Designing a minibinder for a Sulfurovum rhodanese domain-containing protein

The target is a rhodanese domain-containing protein from Sulfurovum sp. bin170.

Target sequence: MNKLLFGLLFISSTLFAEITHIEATPKFIKETKLKIIDIRTETEWVTHGIIKNAFLLTFFDRFGNYDIDVFTKKLDNIIDKGEKFAIICHVGSRTKMLSNLLGKKMNYNVVDLKGGMVQLIKKGYKPTFPSLSISQK

Starting binder: DIELLMQKEAVYAALEKYIGSDETINKYKDKFSPEDLKEYLRLRSEFKRYAKLYESGKYTDEQFLKELKRIREKLKAIFDRADAQ

A model of the two together, with the target as the first chain:
Amino acid sequence: MNKLLFGLLFISSTLFAEITHIEATPKFIKETKLKIIDIRTETEWVTHGIIKNAFLLTFFDRFGNYDIDVFTKKLDNIIDKGEKFAIICHVGSRTKMLSNLLGKKMNYNVVDLKGGMVQLIKKGYKPTFPSLSISQK
Amino acid sequence: DIELLMQKEAVYAALEKYIGSDETINKYKDKFSPEDLKEYLRLRSEFKRYAKLYESGKYTDEQFLKELKRIREKLKAIFDRADAQ
Repeated sequence: MNKLLFGLLFISSTLFAEITHIEATPKFIKETKLKIIDIRTETEWVTHGIIKNAFLLTFFDRFGNYDIDVFTKKLDNIIDKGEKFAIICHVGSRTKMLSNLLGKKMNYNVVDLKGGMVQLIKKGYKPTFPSLSISQK
Repeated sequence: DIELLMQKEAVYAALEKYIGSDETINKYKDKFSPEDLKEYLRLRSEFKRYAKLYESGKYTDEQFLKELKRIREKLKAIFDRADAQ
């Protein structure tokens, strides 16, 4: 009787996903083996540049709309189950919010890069610019 | 609710970026129709009014988000027209 109860309690123990907040620095970008997801908009990637080899996956459109189910389906094609990954946005505000949702509600192991691309570039990182589609008028 | 608070913060930040500065007007002034510029300025005034009401405690998070979403939809229509030019 008590052995089954202990087994149930042990099985029902849940491990919360780890949410880590670290400063966005050139040293981290150079040394990390984590996949980096850039959650900014296409306009932001083109205008301000990206981290080399970053995965480009918009979460919030420019008006703050999102679809968490669409985003996570695409994210799961990039990362394996349980794989720790980093997320970055422009100034860190969007990834602070998204890391909370991904980690607490959806059990992802996420690293939020505080300060975003602005801080990273200010600290000396040289961004790469993706190919442009130029609208001709 | 994590999503309610996230939606409120995300929509507020987006609107503040697109309504809160003369930088946006300077970028888009030649792309807005006169009617859309007038509506943009009206939405800017409305956003500031609701932000003050919320800060004063007169709106709940849900009530504030509802008004922000309404402003966002109108603003999106204006920017979609401007970007199509």

All structures here are computed, and the effect of each change is inferred from those predictions rather than measured.

1. Q: The starting binder's A10 rests on target F60, its R72 touches F63 and hydrogen-bonds to N65, and its D80 forms a salt bridge with R62. What does A10I+R72L+D80T do? A: The mutant is predicted to bind far worse and cannot be placed reliably. Crowding at position 10 or the loss of either polar link could be responsible.

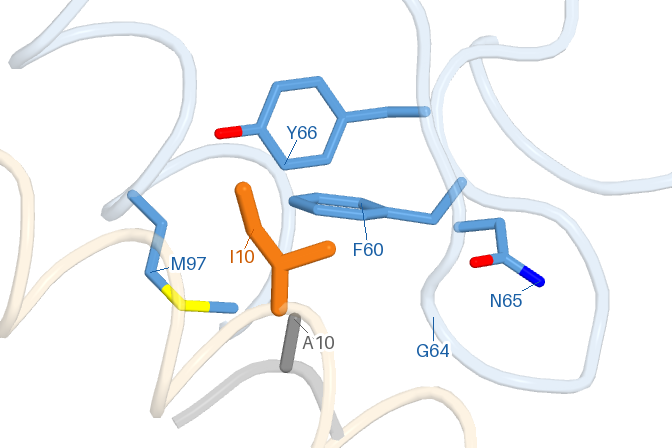
A10I, overlaid on the earlier pose near target F60, G64 and Y66, with the old side chain gray, the new one orange and target residues blue. In every panel, a dashed line is a polar contact in that particular model; the description keeps to bonds found in a majority of the models.

2. Q: Binder Y18 lies against target R62 and F63. How does Y18L fare? A: It is predicted to bind far better and becomes the current lead. L18 touches only F63, so the gain may come from a smaller, nonpolar side chain fitting more easily beside that ring.

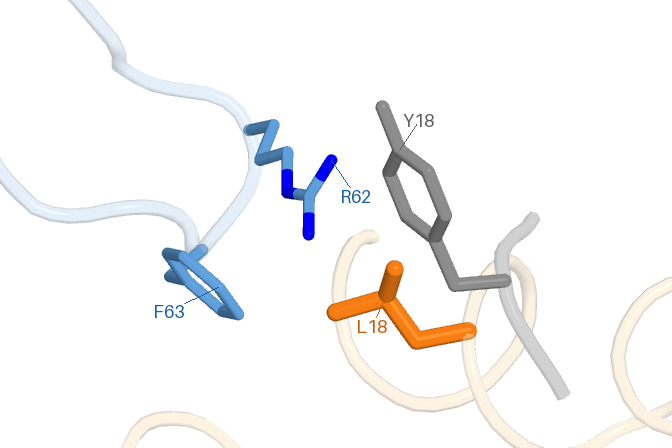
Y18L beside target R62 and F63.

3. Q: Binder A10 meets target F60, while A13 makes no lasting contact. What follows from A10G+A13W? A: The pair is predicted to be advantageous and joins Y18L in the current lead. W13 spreads across target T41, F60, D61 and R94, while G10 just grazes F60 and G64. Binder M6 gains target L98 and E9 hydrogen-bonds to S93, though E3 and Q7 lose their hydrogen bonds to Y66. The broad tryptophan ring probably covers unused surface, and glycine may let the helix sit closer, but neither is tested alone.

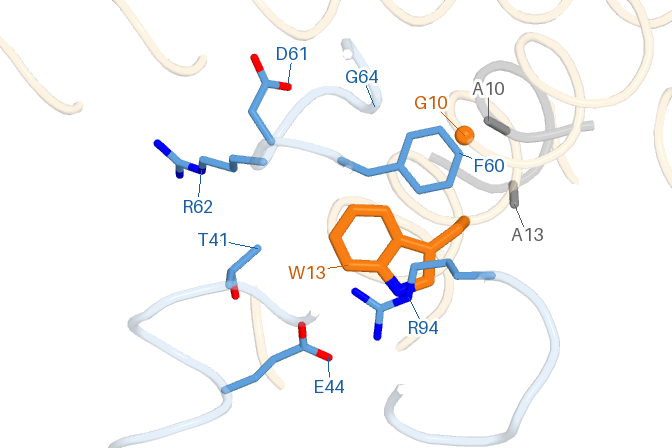
A10G+A13W among target T41, F60, D61, G64 and R94.

4. Q: Binder K76 leans on target F63, and D83 pairs with the positive R62. What happens with K76F+D83L? A: Predicted binding is much worse. F76 still meets F63, but L83 makes no lasting contact. Binder L18 also loses F63, and Y28 loses a hydrogen bond it makes to R62 in the current lead. A second ring apparently cannot make up for stripping R62 of its polar partners.

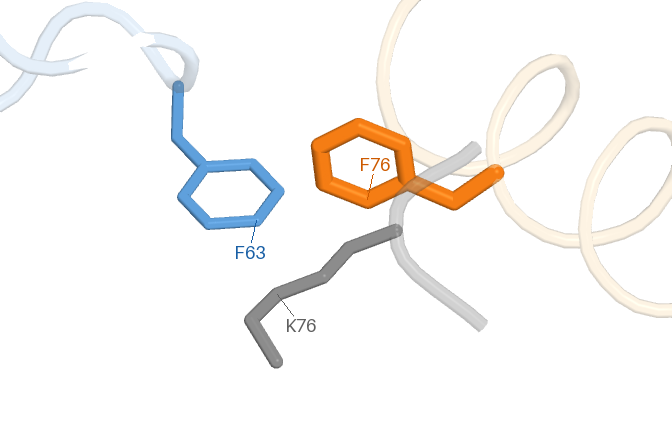
K76F next to target F63.

5. Q: Binder E9 hydrogen-bonds to target S93 and touches M97, and L18 sits on F63. How does E9Q+L18Y compare? A: It is predicted to bind worse. Q9 keeps only M97. Y18 hydrogen-bonds to target T41 and T43 and touches E44 and R62, while binder I19 reaches R62 and F63. These new contacts do not explain the decline, but it agrees with the earlier preference for leucine at 18.

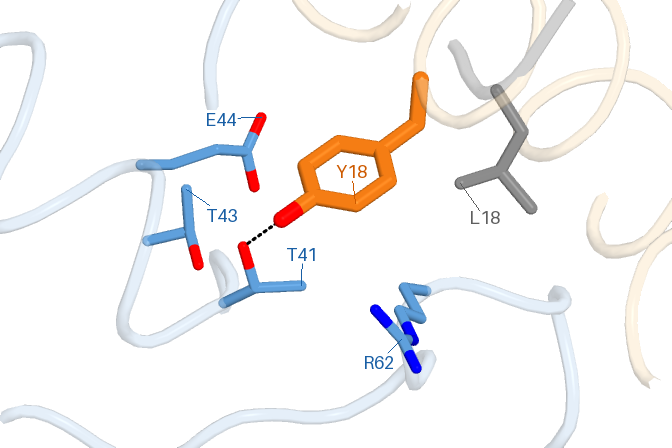
L18Y near target T41, T43, E44 and R62, with the old binder overlaid on the new pose.

6. Q: Binder W13 covers target T41, F60, D61 and R94, and K76 touches F63. What is the effect of W13G+K76R? A: The combination is predicted to be severely damaging. The binder moves on the target and G13 holds none of the tryptophan's contacts. Since R76 still reaches F63, the missing ring is the likelier cause.

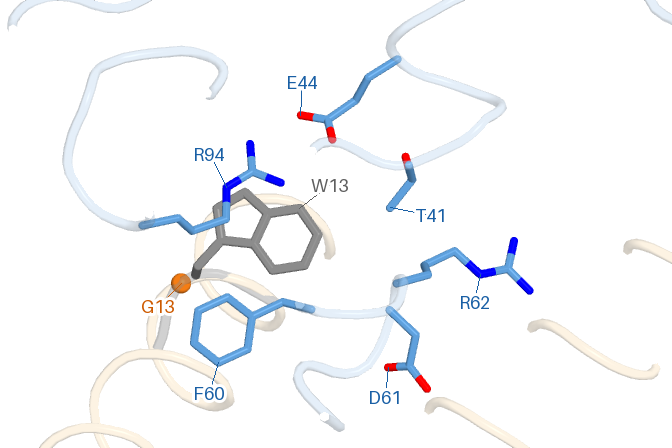
W13G facing target T41, F60, D61 and R94.

7. Q: Binder A14 sits against target F63, and Y28 hydrogen-bonds to R62. Where does A14E+Y28Q leave the design? A: It is predicted to bind far worse, with no dependable placement. Glutamate may be too large and too charged for the space beside F63, and the shorter glutamine may not reach R62.

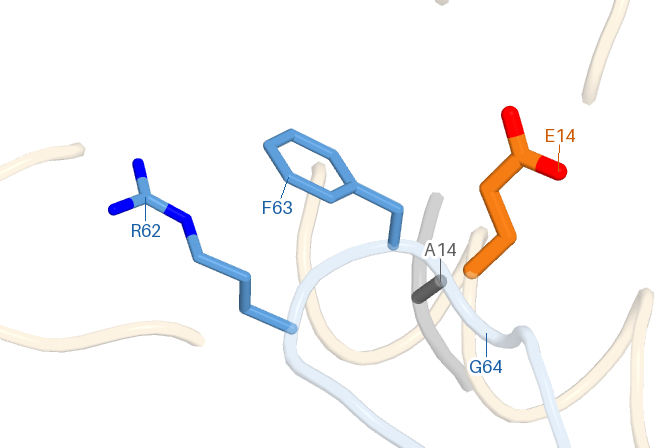
A14E by target R62, F63 and G64.

8. Q: Binder F79 only brushes target R62 and F63, while D83 makes the salt bridge to R62. What comes of F79P+D83A? A: The mutant is predicted to bind much worse. Neither new residue holds a contact, the binder repositions, and its Y28 lets go of R62. Proline probably distorts the fourth helix, and alanine cannot pair with a charge.

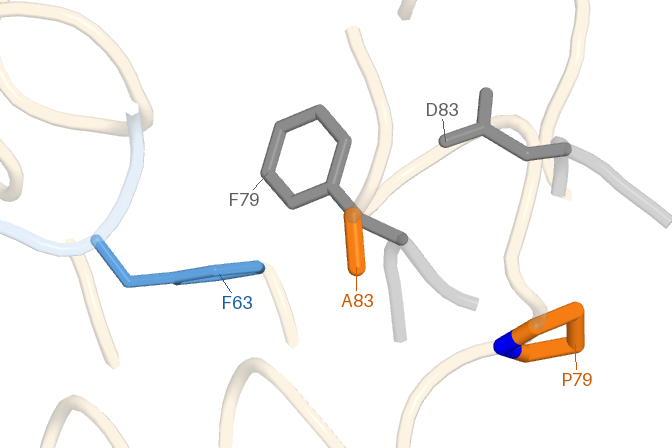
F79P+D83A near target F63, with the old binder overlaid on the new pose.

9. Q: Binder E9 engages target S93 and M97, and V11 grazes G64. What does E9V+V11W bring? A: This pair is predicted to be damaging. V9 touches target R94 and M97 but gives up S93, and W11 presses against G64. Binder F79 gains R62, while Q7 loses Y66. Tryptophan may be too bulky beside this target loop, though the contacts alone do not settle it.

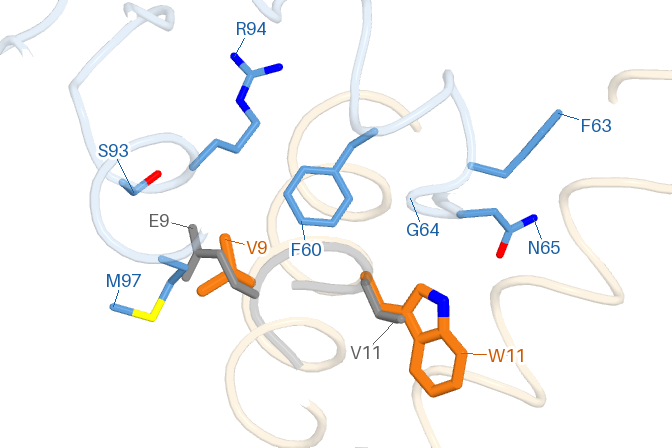
E9V+V11W near target G64, S93, R94 and M97.

10. Q: Binder E55, in the third helix, has no lasting contact with the target. How does the charge reversal E55K turn out? A: It is predicted to be tolerated, with binding about the same, and the current lead keeps E55. K55 makes no contact either, so charge this far from the interface seems to matter little.

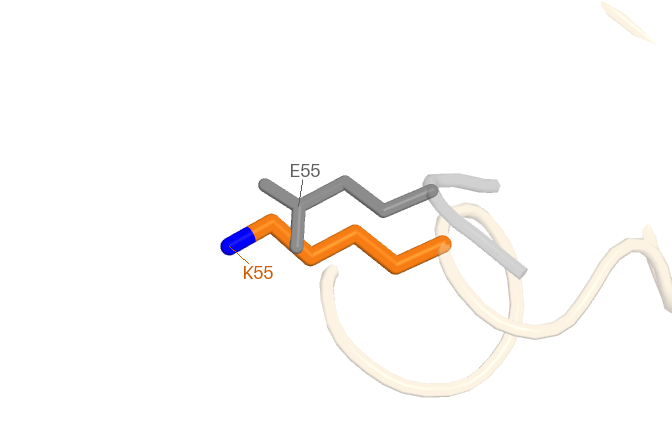
E55K, with no target residue close enough to be drawn.

11. Q: Binder I2 lies along target N100, L101, K104 and K105, V11 grazes G64, and Y12 has no regular partner. What about I2M+V11I+Y12D? A: Binding is predicted to be far worse, and no trustworthy arrangement emerges. Methionine may fit the target helix less well, or aspartate, a poor helix former, may unsettle the binder's first helix.

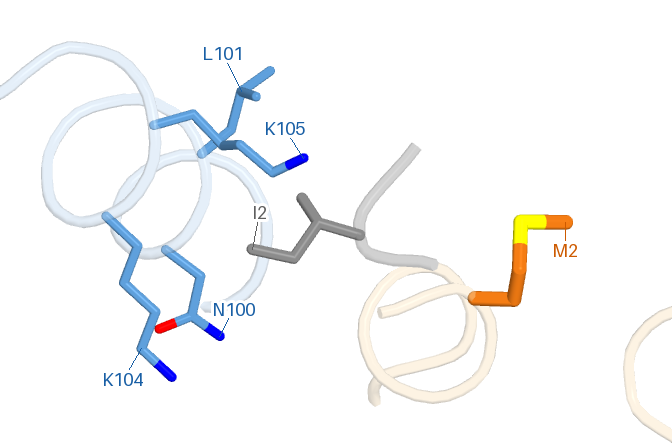
I2M, overlaid on the earlier pose, near target N100, L101, K104 and K105.

12. Q: Binder W13 spans target T41, F60, D61 and R94, while R72 touches F63 and hydrogen-bonds to its backbone and to N65. What results from W13K+R72H? A: The changes are predicted to be highly damaging, leaving the binder's position uncertain. Lysine replaces a flat ring with a positive charge near target R94, and histidine lacks arginine's reach. Either could account for the drop.

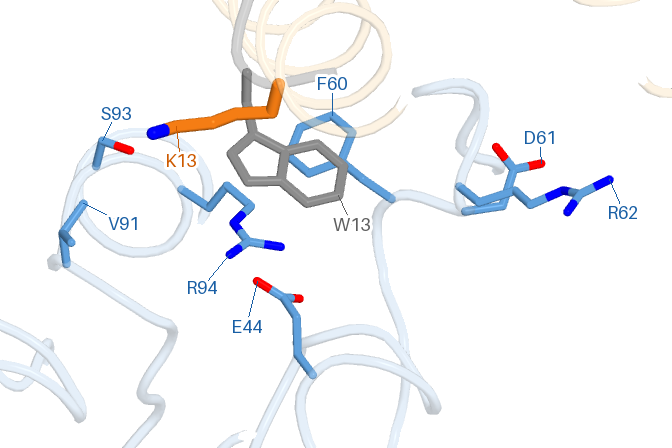
W13K among target F60, D61, R62 and R94.

13. Q: Binder E9 contacts target S93 and M97, V11 grazes G64, and L75 now has no lasting contact. How does E9V+V11I+L75A fare? A: It is predicted to bind better, and all three changes enter the current lead. V9 rests on target M97, I11 skims F63 and G64, A75 stays clear, and binder Q7 loses Y66. Nonpolar valine plausibly suits methionine, yet E9V also appears in mutant 9, so the difference between the two lies with I11 in place of W11, with A75, or with both.

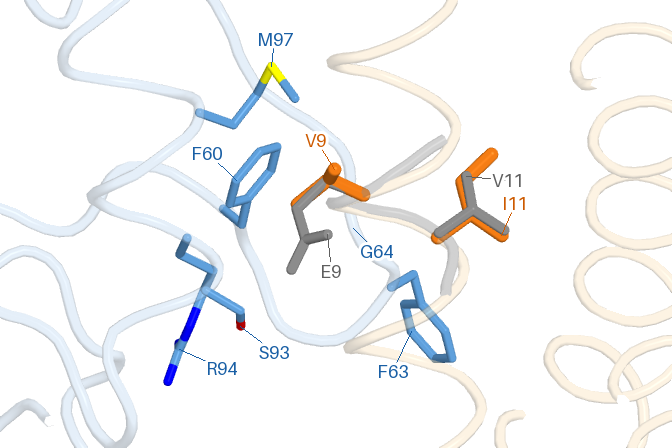
E9V+V11I near target F63, G64, S93 and M97.

14. Q: Binder L5 touches target M97, G10 skims F60 and G64, and A14 meets F63. What does L5M+G10S+A14Y do? A: It is predicted to bind far worse and finds no convincing placement. As in mutants 1 and 7, a larger residue at 10 or 14 may hold the helix off the target loop, though other changes accompany it each time.

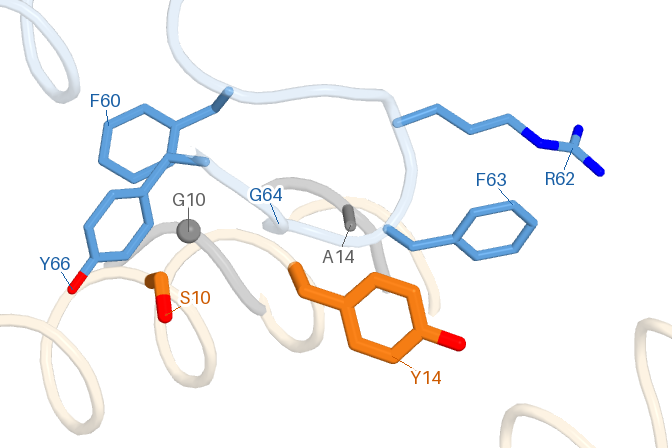
G10S+A14Y beside target F60, R62, F63 and G64.

15. Q: Binder I11 skims target F63 and G64, L18 now touches both R62 and F63, and F79 brushes the same two. What is the outcome of I11T+L18N+F79V? A: The trio is predicted to be very damaging. N18 hydrogen-bonds to the backbone of target R62, but none of the new residues reaches F63. Binder M6 loses L101, Y28 loses R62, and K27 approaches the like-charged R62. Losing nonpolar cover around F63 probably outweighs the new hydrogen bond.

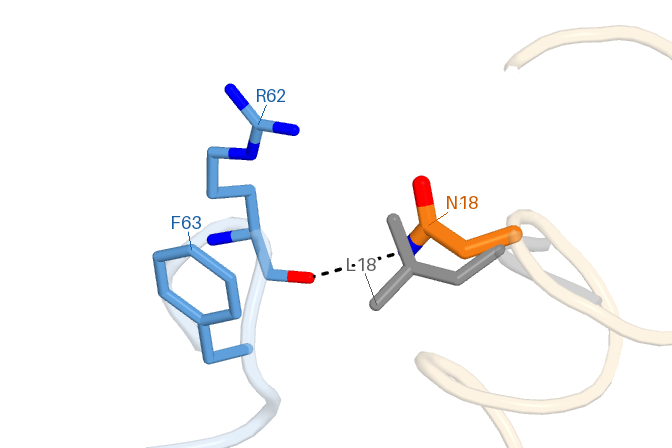
L18N next to target R62 and F63.

16. Q: Binder M6 nestles among target F59, F60, Y66, M97, L98 and L101, W13 covers T41, F60, D61 and R94, and K76 touches F63. What follows from M6V+W13M+K76S? A: Predicted binding is much worse. V6 no longer reaches target L98, and M13 touches only S93 and R94. S76 keeps F63, but binder R72 loses its hydrogen bond to that residue's backbone. The smaller side chains likely underfill both sites, despite binder I2 and Q7 regaining target K104 and Y66.

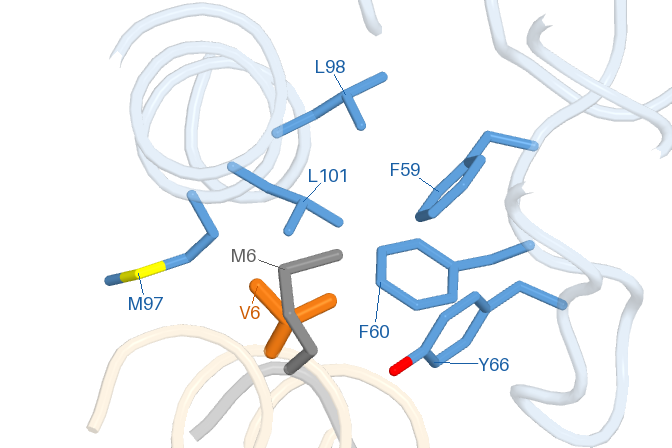
M6V among target F59, F60, Y66, M97, L98 and L101.

17. Q: Binder I2 touches target N100, L101 and K105, M6 fills the hollow by F59, F60 and L98, and F79 brushes R62 and F63. How does I2L+M6Y+F79Y compare? A: It is predicted to bind far worse. L2 keeps only target K105, and Y79 just grazes R62. Binder Y6 touches target Y66, M97 and L101 but misses F59, F60 and L98, suggesting that a rigid ring cannot enter where flexible methionine does.

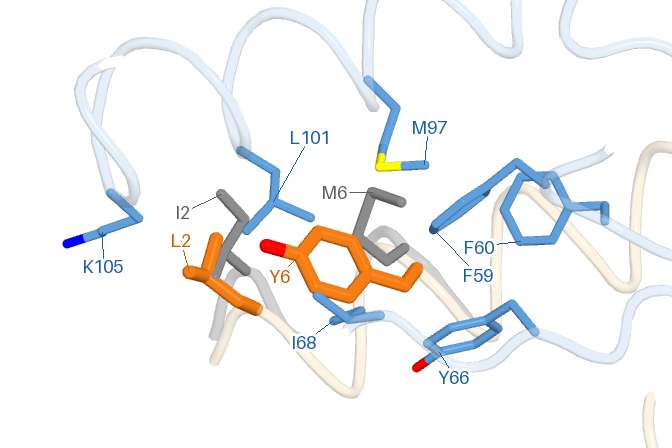
I2L+M6Y near target F59, F60, Y66, M97, L101 and K105.

The best design overall is mutant 13, which carries E9V+A10G+V11I+A13W+Y18L+L75A. It has a confidently modelled interface and is predicted to bind far better than the starting binder.

Final binder: DIELLMQKVGIYWALEKLIGSDETINKYKDKFSPEDLKEYLRLRSEFKRYAKLYESGKYTDEQFLKELKRIREKAKAIFDRADAQ

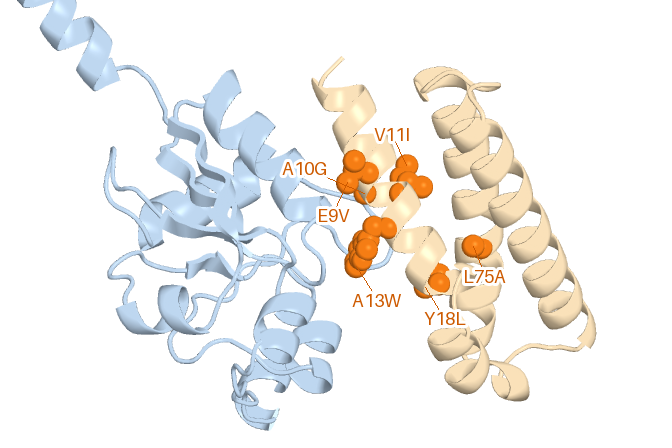
The final complex, with the target pale blue, the binder pale orange and the side chains that differ from the start as orange spheres.

What does this target want? The predictions favor a binder helix that lays nonpolar side chains across the target's F59 to Y66 loop and the helix bearing M97 and L101. On the binder, that means flexible M6 in the hydrophobic hollow, I2, L5 and V9 along the target helix, and broad W13 over target F60 and R94. They favor very small residues at binder positions 10 and 14, and leucine at 18 beside target F63, the only gain traced to a single change.

Around the loop, the predictions favor keeping binder Y28 and D83 as polar partners for target R62, R72 for the F63 backbone and N65, and K76 against the F63 ring. They disfavor added bulk at binder positions 10 and 14, tryptophan at 11, replacing M6 or W13, a polar residue at 18, and proline in the fourth helix. Most of these cautions come from combined changes, so each position's share remains an inference.